Substitutions in a minibinder against a peptidase M23 domain-containing protein

The target is a peptidase M23 domain-containing protein from Flexistipes sinusarabici.

Target sequence: MKILNEKRNALQKKIEELQEREKKNSSISEGGFAKAKGKLPWPASGKITEKFGPKKVEGFRGKVFNKGIKIALESEAVKSVFDGTVKYVDWIRGYGNIIIVKHGKNYYTLYANLDKIYVSTGQEVSGGEQIGSININSGNKNSTLYFEVRKQNEAVNPSLWLK

Starting binder sequence: NNELEELYEEFYTAVEKIIEIMVEKMGMTPSEAKLEVIWEIIMIADEIDESNDSEDDSEDRIIYNLSYLIQKLEKFLEELEEAIEEQ

Backbone model:
């Protein structure tokens, strides 16, 4: 235990040095996605059915905060909204199949409730490139995309980013 | 080996504590808490990847990166605990 703590402390000091270097680099590289605010193409063709922000749910006493939006789809294609790198692909109970794409230093988008995923972690994608799909002809009318935009870990209102 | 095994145990303990607070004290569902932790881990992993400018996959580098991840998760846990106490 003592030996592990000493190694951890030494590595923490090195980590702090790298963090200072990272802050400098991140200030240089924040340009592309931020400039697209209000101009991003939509990740899917459809209509917003749940907005970002606080929401009251009938029969539930607590508050619900939507960290993204839901889009009821008119077509099956789900597309990356900007150039980026796929950082995460998985299935999460309650969210279904998800893709997270990193767009430069500080921005990410999340695409959830997918039926098919066409990309892998580490893959570079272009804005407008199809990355997955949601079935709309399954007989179940709950064909919705869940979509988040994050600045670092802060969820921001996707409607302010989309054109 | 034992050092990496101990660090992995510390990592999972930190993750479990964060999820517990999010579910029990912040009103999140387990699924919401899991997604938020995944978001945090992804962002820390990106900091590690951007800070590493080599293909070094030595045990010392793995220990360094895992220790950094644990440090950041424990700081996040502290921030959550402080936010709850201020309510």
């Amino acid at each position: 235990m003592k030996i592990l703590n000493e190694k951890r402390n030494a590595l923490q000091k090195k980590i702090e040095e790298l963090q200072e270097r990272e802050k400098k680099n991140s200030s240089i590289s924040e340009g592309g996605f931020a400039k697209a605010k209000g101009k991003l193409p939509w990740p899917a063709s459809g209509k917003i059915t749940e907005k970002f922000g606080p929401k009251k749910v009938e029969g539930f006493r607590g508050k619900v905060f939507n960290k993204g939006i839901k889009i009821a789809l008119e077509s099956e294609a789900v597309k990356s909204v900007f150039d980026g790198t796929v950082k995460y692909v998985d299935w999460i109970r309650g969210y279904g199949n998800i893709i997270i794409v990193k767009h430069g230093k500080n921005y990410y988008t999340l695409y959830a409730n997918l039926d098919k995923i066409y990309v892998s972690t580490g893959q570079e994608v272009s804005g407008g490139e199809q990355i997955g799909s949601i079935n709309i002809n399954s007989g179940n009318k709950n064909s919705t995309l869940y979509f988040e935009v994050r600045k670092q870990n802060e969820a921001v209102n996707p409607s302010l980013w989309l054109k | 080996n034992n050092e990496l095994e101990e660090l992995y145990e510390e990592f999972y303990t930190a993750v479990e504590k964060i999820i517990e607070i999010m579910v029990e004290k912040m009103g999140m569902t387990p699924s919401e808490a899991k997604l938020e932790v995944i978001w945090e881990i992804i962002m820390i992993a990106d900091e590690i990847d951007e800070s590493n400018d080599s293909e070094d996959d030595s045990e010392d580098r793995i220990i360094y990166n895992l220790s950094y991840l644990i440090q950041k998760l424990e700081k996040f846990l502290e921030e959550l605990e402080e936010a709850i106490e201020e309510q």

Everything said here about structure and binding comes from computational prediction, not measurement.

Step 1 applies p.Leu35Ile/p.Glu36Tyr/p.Met43His to the starting binder, the first parent. Leu35 contacts target Tyr95 and Leu110, Glu36 pairs with target Lys67 and Arg150, and Met43 rests on target Tyr108, Gln152 and Asn153. Predicted binding is greatly reduced. No reliable pose emerges, although tyrosine cannot supply the former salt bridges.

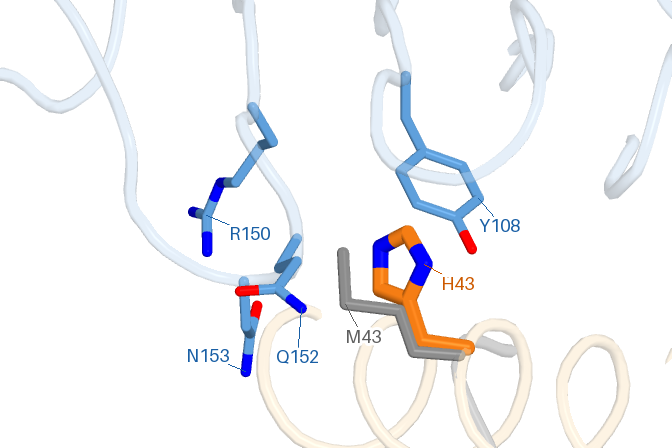
Binder p.Met43His, laid onto the parent's pose, near target Tyr108, Gln152 and Asn153 (old side chain gray, new orange, target blue). These views use one predicted model apiece and draw its polar contacts as dashes; the text goes by what most predictions agree on, which may be fewer bonds.

Step 2 is p.Trp39Met/p.Glu40Met/p.Met43Val. Trp39 lies against target Ile100, Tyr108, Leu110 and Arg150 and hydrogen-bonds to Glu148; Glu40 hydrogen-bonds to target Asn153. These substitutions should tighten modelled binding, and the variant becomes the parent. Met39 retains Ile100, Tyr108 and Arg150, Met40 grazes Asn153, and Val43 keeps methionine's partners. Binder Ile42 now reaches target Tyr108, so smaller side chains may let the helix settle closer.

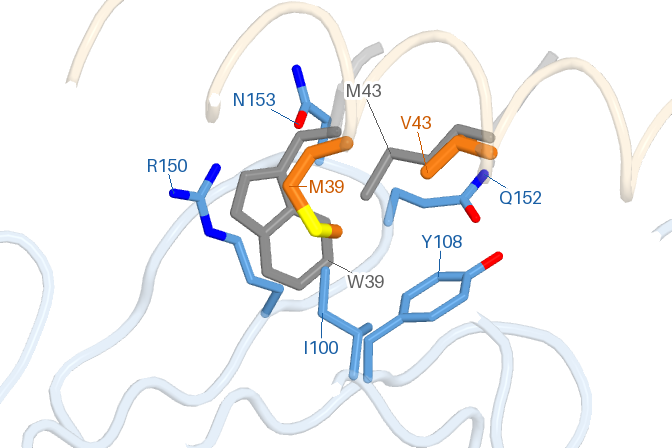
Binder p.Trp39Met/p.Met43Val with target Ile100, Tyr108 and Arg150.

Step 3 is p.Tyr12Arg/p.Ser31Ala/p.Asp46Ser/p.Glu47Phe. Ser31 touches target Tyr95 and hydrogen-bonds to the Arg93 backbone; Asp46 engages target Lys87, Lys102 and Tyr108. Tyr12 and Glu47 lack steady partners. The prediction is probably no real difference, so the parent stays. In a shifted pose, Ala31 keeps only Tyr95 and Ser46 only Lys102, while Phe47 meets target Leu18, Arg21 and Glu22. New packing may offset lost polar bonds.

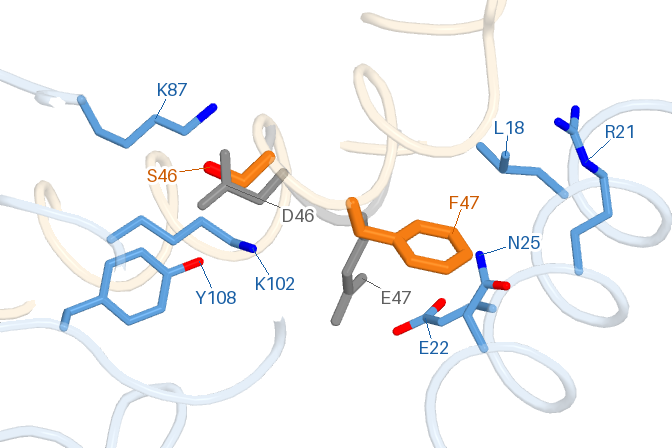
Binder p.Asp46Ser/p.Glu47Phe with target Leu18, Arg21, Glu22 and Lys102.

Step 4 is p.Leu35Ile/p.Ile42Met/p.Val43Phe, where Ile42 sits among target Lys87, Tyr88, Ile100 and Tyr108, and Leu35 and Val43 contact target Tyr95/Leu110 and Tyr108/Gln152/Asn153, respectively. Predicted binding is reduced. Ile35 trades Leu110 for Ile92 and Ile98, Met42 loses Tyr88, and Phe43 loses Tyr108. The pose moves, suggesting that the longer side chains fit this surface poorly.

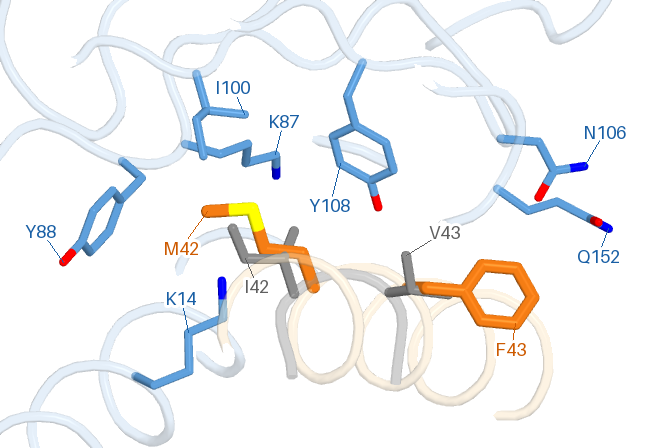
Binder p.Ile42Met/p.Val43Phe with target Tyr88, Ile100 and Tyr108.

Step 5 is p.Phe11Met/p.Glu32Ile/p.Ile42Val/p.Asn65Ile. Apart from Ile42, only Glu32 touches the target, lightly, at Tyr95. The set should weaken modelled binding. The pose shifts, and Val42 keeps Tyr88 and Ile100 but loses Lys87 and Tyr108. Thinner packing may contribute, as may the substitutions away from the interface.

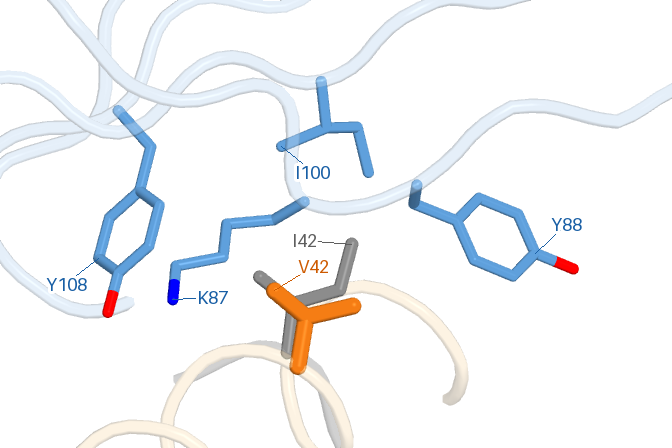
Binder p.Ile42Val with target Lys87, Tyr88, Ile100 and Tyr108.

Step 6 is p.Asp46Ser/p.Asp49Glu/p.Glu50Asp/p.Phe76Trp. Asp46 pairs with target Lys87 and Lys102, and Glu50 with Lys102; Asp49 and Phe76 have no stable partner. Affinity probably rises in the prediction, making this the parent. With the pose shifted, Ser46 touches Lys102 and hydrogen-bonds to target Tyr108, Glu49 reaches Lys87, and Asp50 holds Lys102. Both lysines thus keep an acidic partner, perhaps with less crowding of negative charge. Trp76 remains off the interface.

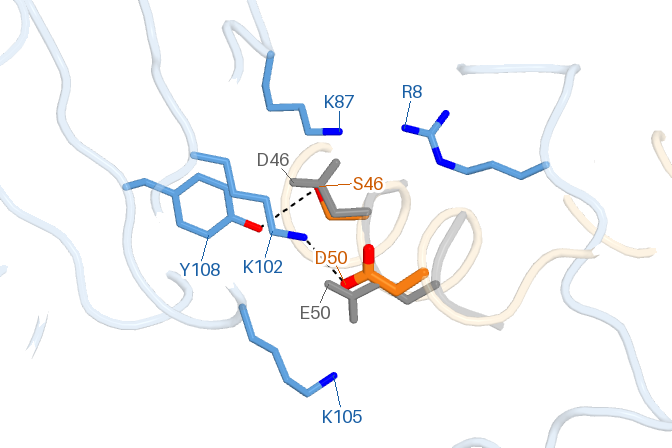
Binder p.Asp46Ser/p.Glu50Asp with target Lys87, Lys102 and Tyr108.

Step 7 is p.Ile42Val/p.Glu47Asn/p.Ser51Ala/p.Tyr64Val. Ile42 contacts target Lys87, Tyr88 and Tyr108, Glu47 now lies near the like-charged target Glu22, Ser51 brushes target Leu18 and Arg21, and Tyr64 rests on target Leu11. Predicted binding is improved, and these substitutions are carried forward. Asn47 packs against Glu22 and hydrogen-bonds to target Gln152, plausibly relieving repulsion. In the altered pose, Ala51 meets target Arg21 and Glu22, and binder Val64 covers target Leu11, Lys14 and Ile15. Val42 adds Ile100 without losing partners, so its fit seems context-dependent.

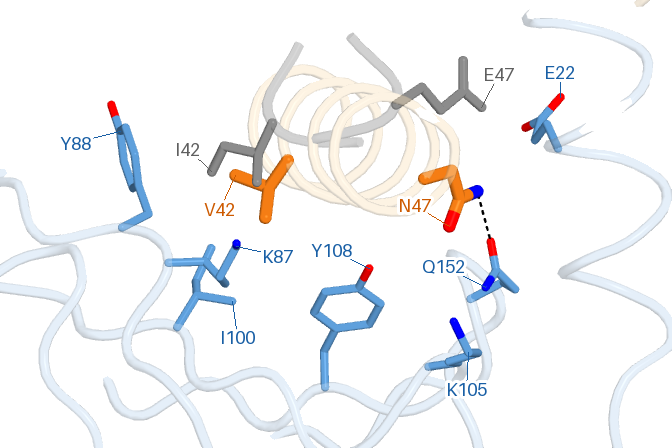
Binder p.Ile42Val/p.Glu47Asn with target Glu22, Tyr88, Tyr108 and Gln152.

Step 8 is p.Ser31Ala/p.Ile41Phe/p.Asn47Phe/p.Ile63Lys. Ser31 and Asn47 hydrogen-bond to target Arg93 and Gln152, Ile63 touches target Leu11, and Ile41 has no partner. Modelled binding should be weaker. Both bonds disappear, and Lys63 leaves Leu11. Phe47 again contacts target Leu18, Arg21 and Glu22, but here replaces a bonded asparagine, which may cost more than replacing glutamate.

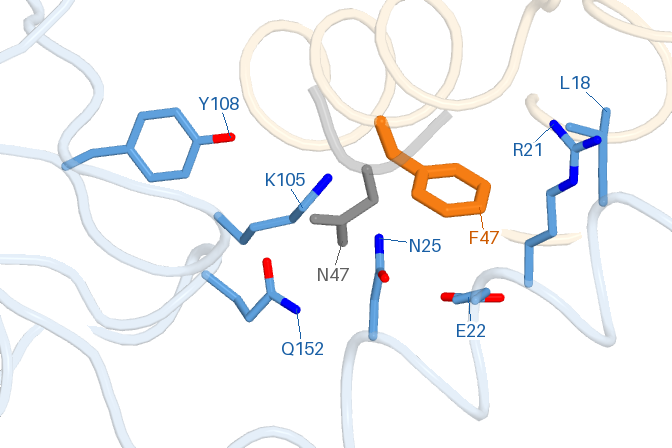
Binder p.Asn47Phe with target Leu18, Arg21, Glu22 and Gln152.

Step 9 is p.Val42Arg/p.Glu49Ile/p.Asn52Leu/p.Val64Met. Val42 lies between target Lys87, Tyr88, Ile100 and Tyr108, Glu49 pairs with Lys87, Asn52 skims target Leu18 and Arg21, and binder Val64 covers target Leu11, Lys14 and Ile15. The prediction points to a large affinity loss. No dependable pose is found. Arginine would plausibly bring bulk and positive charge beside Lys87 just as that lysine loses its acidic partner.

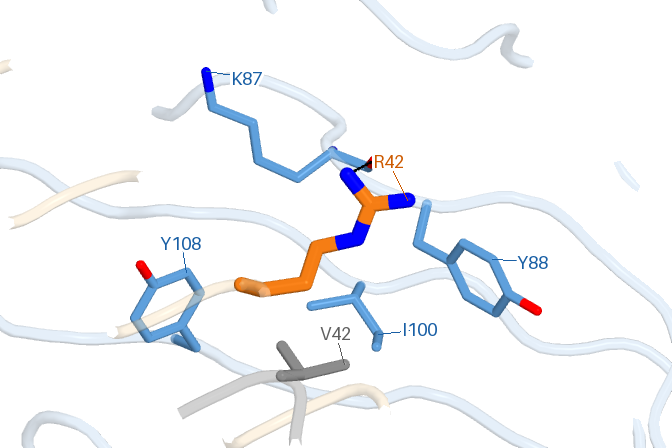
Binder p.Val42Arg with target Lys87, Tyr88, Ile100 and Tyr108.

Step 10 is p.Met40Ser/p.Val43Phe/p.Ser46Glu/p.Asp60Trp. Met40 touches target Asn153, Val43 and Ser46 share target Tyr108, and Asp60 pairs with target Lys14. Predicted binding is greatly reduced. Ser40 hydrogen-bonds to Asn153, Phe43 keeps valine's partners, and Glu46 bridges target Lys87 and Lys102, while Trp60 exchanges its position's salt bridge for packing. Binder Met39 loses Tyr108 and Asn47 loses target Gln152, suggesting that added bulk disturbs neighboring contacts.

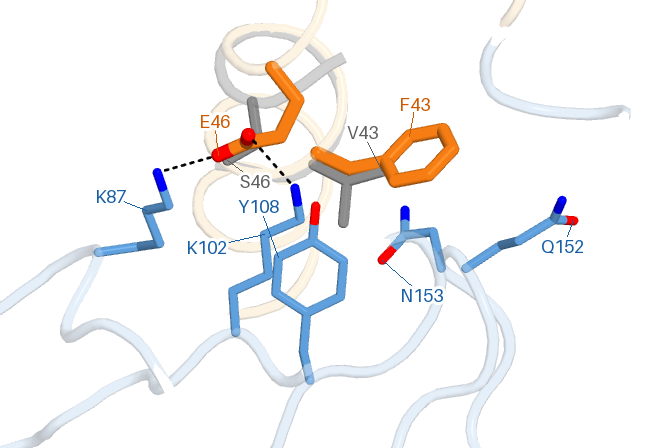
Binder p.Val43Phe/p.Ser46Glu with target Lys87, Lys102 and Tyr108.

Step 11 is p.Glu36Gln/p.Asn47Glu/p.Asp53Glu/p.Ile63Val. Glu36 pairs with target Lys67 and Arg150, Asn47 bonds to target Gln152, Ile63 touches target Leu11, and Asp53 is unpartnered. The changes should weaken modelled binding. Gln36 forms hydrogen bonds to target Glu148 and Arg150 in place of salt bridges, and Glu47 faces target Glu22 again. These electrostatic costs probably outweigh Glu53's new contact with target Arg21; Val63 keeps Leu11.

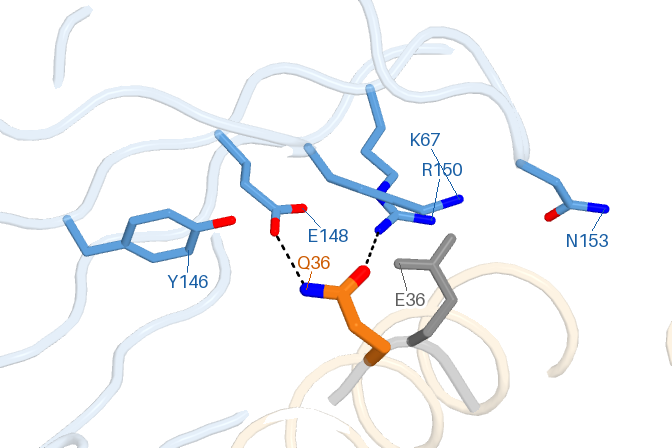
Binder p.Glu36Gln with target Lys67, Glu148 and Arg150.

Step 12 is p.Glu9Arg/p.Ser31Ala/p.Glu32Gln. Glu9 has no partner, Ser31 bonds to the target Arg93 backbone, and Glu32 grazes target Tyr95. Predicted affinity probably differs little, and the parent stays. Ala31 still packs against Tyr95 and Gln32 remains peripheral, so the lost hydrogen bond appears dispensable.

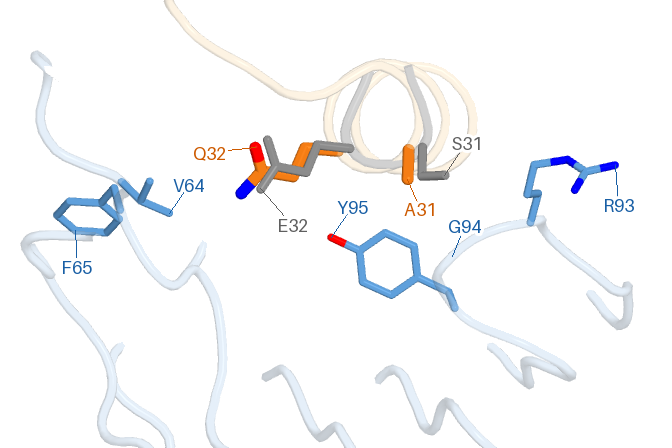
Binder p.Ser31Ala/p.Glu32Gln with target Arg93 and Tyr95.

Step 13 is p.Asn47Glu/p.Ala51Gln/p.Asp53Glu/p.Lys72Phe. Asn47 and Ala51 touch target Glu22, Lys72 forms a salt bridge with it, and Asp53 is free. Predicted binding is reduced. Gln51 hardly reaches Glu22, Phe72 loses it, and Glu47 approaches it. Replacing a nearby countercharge with a like charge probably disfavors this patch.

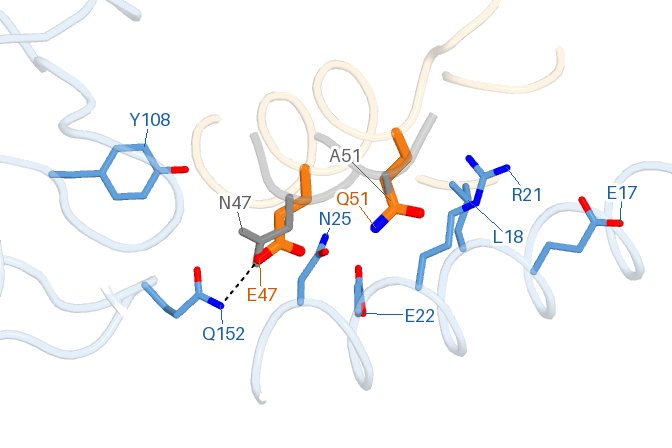
Binder p.Asn47Glu/p.Ala51Gln with target Arg21, Glu22 and Gln152.

Step 14 is p.Ser31Tyr/p.Leu35Trp/p.Ser46Ile/p.Asn52Trp. Ser31 and Leu35 share target Tyr95, Ser46 contacts target Lys102 and Tyr108, and Asn52 skims target Leu18 and Arg21. Modelled binding should be much weaker. Trp35 reaches target Ile98, Tyr146 and Glu148, Ile46 trades Lys102 for Lys87, and Trp52 meets target Lys14 and Leu18. However, binder Ile38, Met39 and Val42 lose target Tyr88, Tyr108 and Ile100, respectively, as though the larger residues prop the helix away.

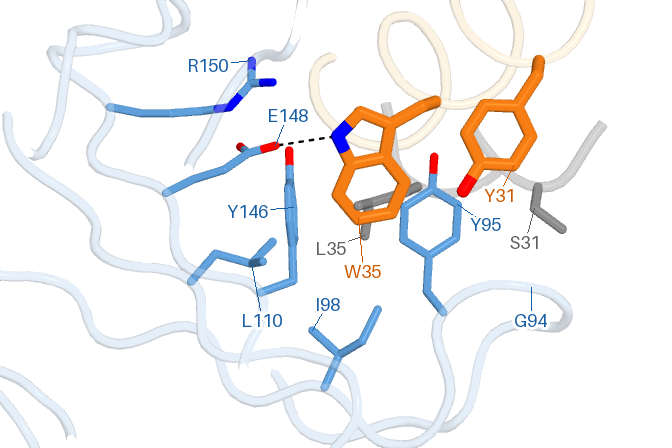
Binder p.Ser31Tyr/p.Leu35Trp with target Tyr95, Leu110, Tyr146 and Glu148.

Step 15 is p.Ser31Ala/p.Ser67Ala/p.Gln71Met. Ser31 contacts target Arg93 and Tyr95, Ser67 rests on target Ile15, and Gln71 brushes target Gln12 and Ile15. The prediction shows probably no real change, leaving the parent in place. Ala31 retains Tyr95, while Ala67 and Met71 only graze target Ile15 and Gln19, respectively, consistent with tolerant edge positions.

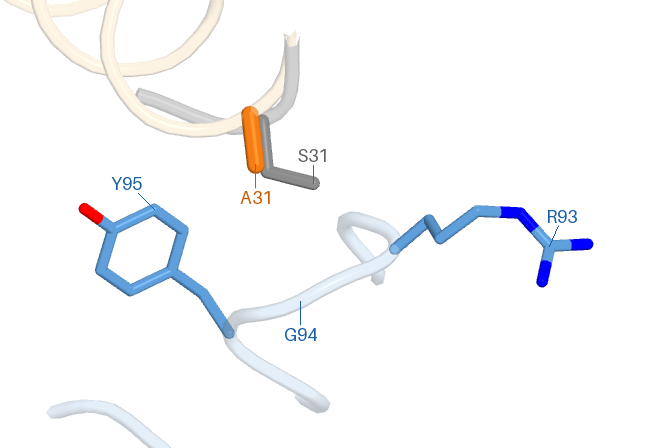
Binder p.Ser31Ala with target Arg93, Gly94 and Tyr95.

The best design is the step 7 variant, combining steps 2, 6 and 7. Its predicted binding is far better than the starting binder's, with a confidently modelled interface.

Final binder sequence: NNELEELYEEFYTAVEKIIEIMVEKMGMTPSEAKLEVIMMIVVIASNIEDANDSEDDSEDRIIVNLSYLIQKLEKWLEELEEAIEEQ

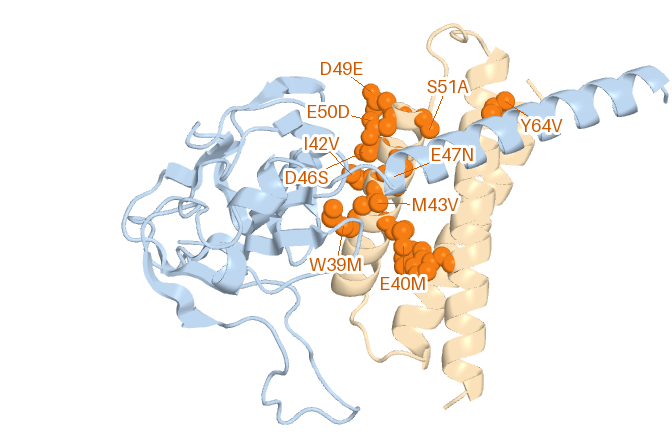
The final complex, with target pale blue, binder pale orange and side chains differing from the start as orange spheres.

Because substitutions come in groups, individual contributions remain inferences. The predictions favor modest hydrophobic side chains on the binder's second helix: Leu35, Ile38, Met39, Val42 and Val43, against the target strand residues Tyr88, Tyr95, Ile100, Tyr108 and Leu110. Around these, they favor binder Glu36 for target Lys67 and Arg150, Glu49 and Asp50 for target Lys87 and Lys102, and a small serine at 46.

Along the target's helix, the predictions favor binder Ile63 and Val64 against Leu11, Asp60 opposite Lys14, and neutral Asn47, small Ala51 and positive Lys72 around Glu22. Binder position 31 tolerates alanine. They disfavor variants with aromatic bulk at binder positions 35 or 43, long side chains at 42, an uncharged residue at 36, or an acid at 47, even when the new residue makes additional contacts.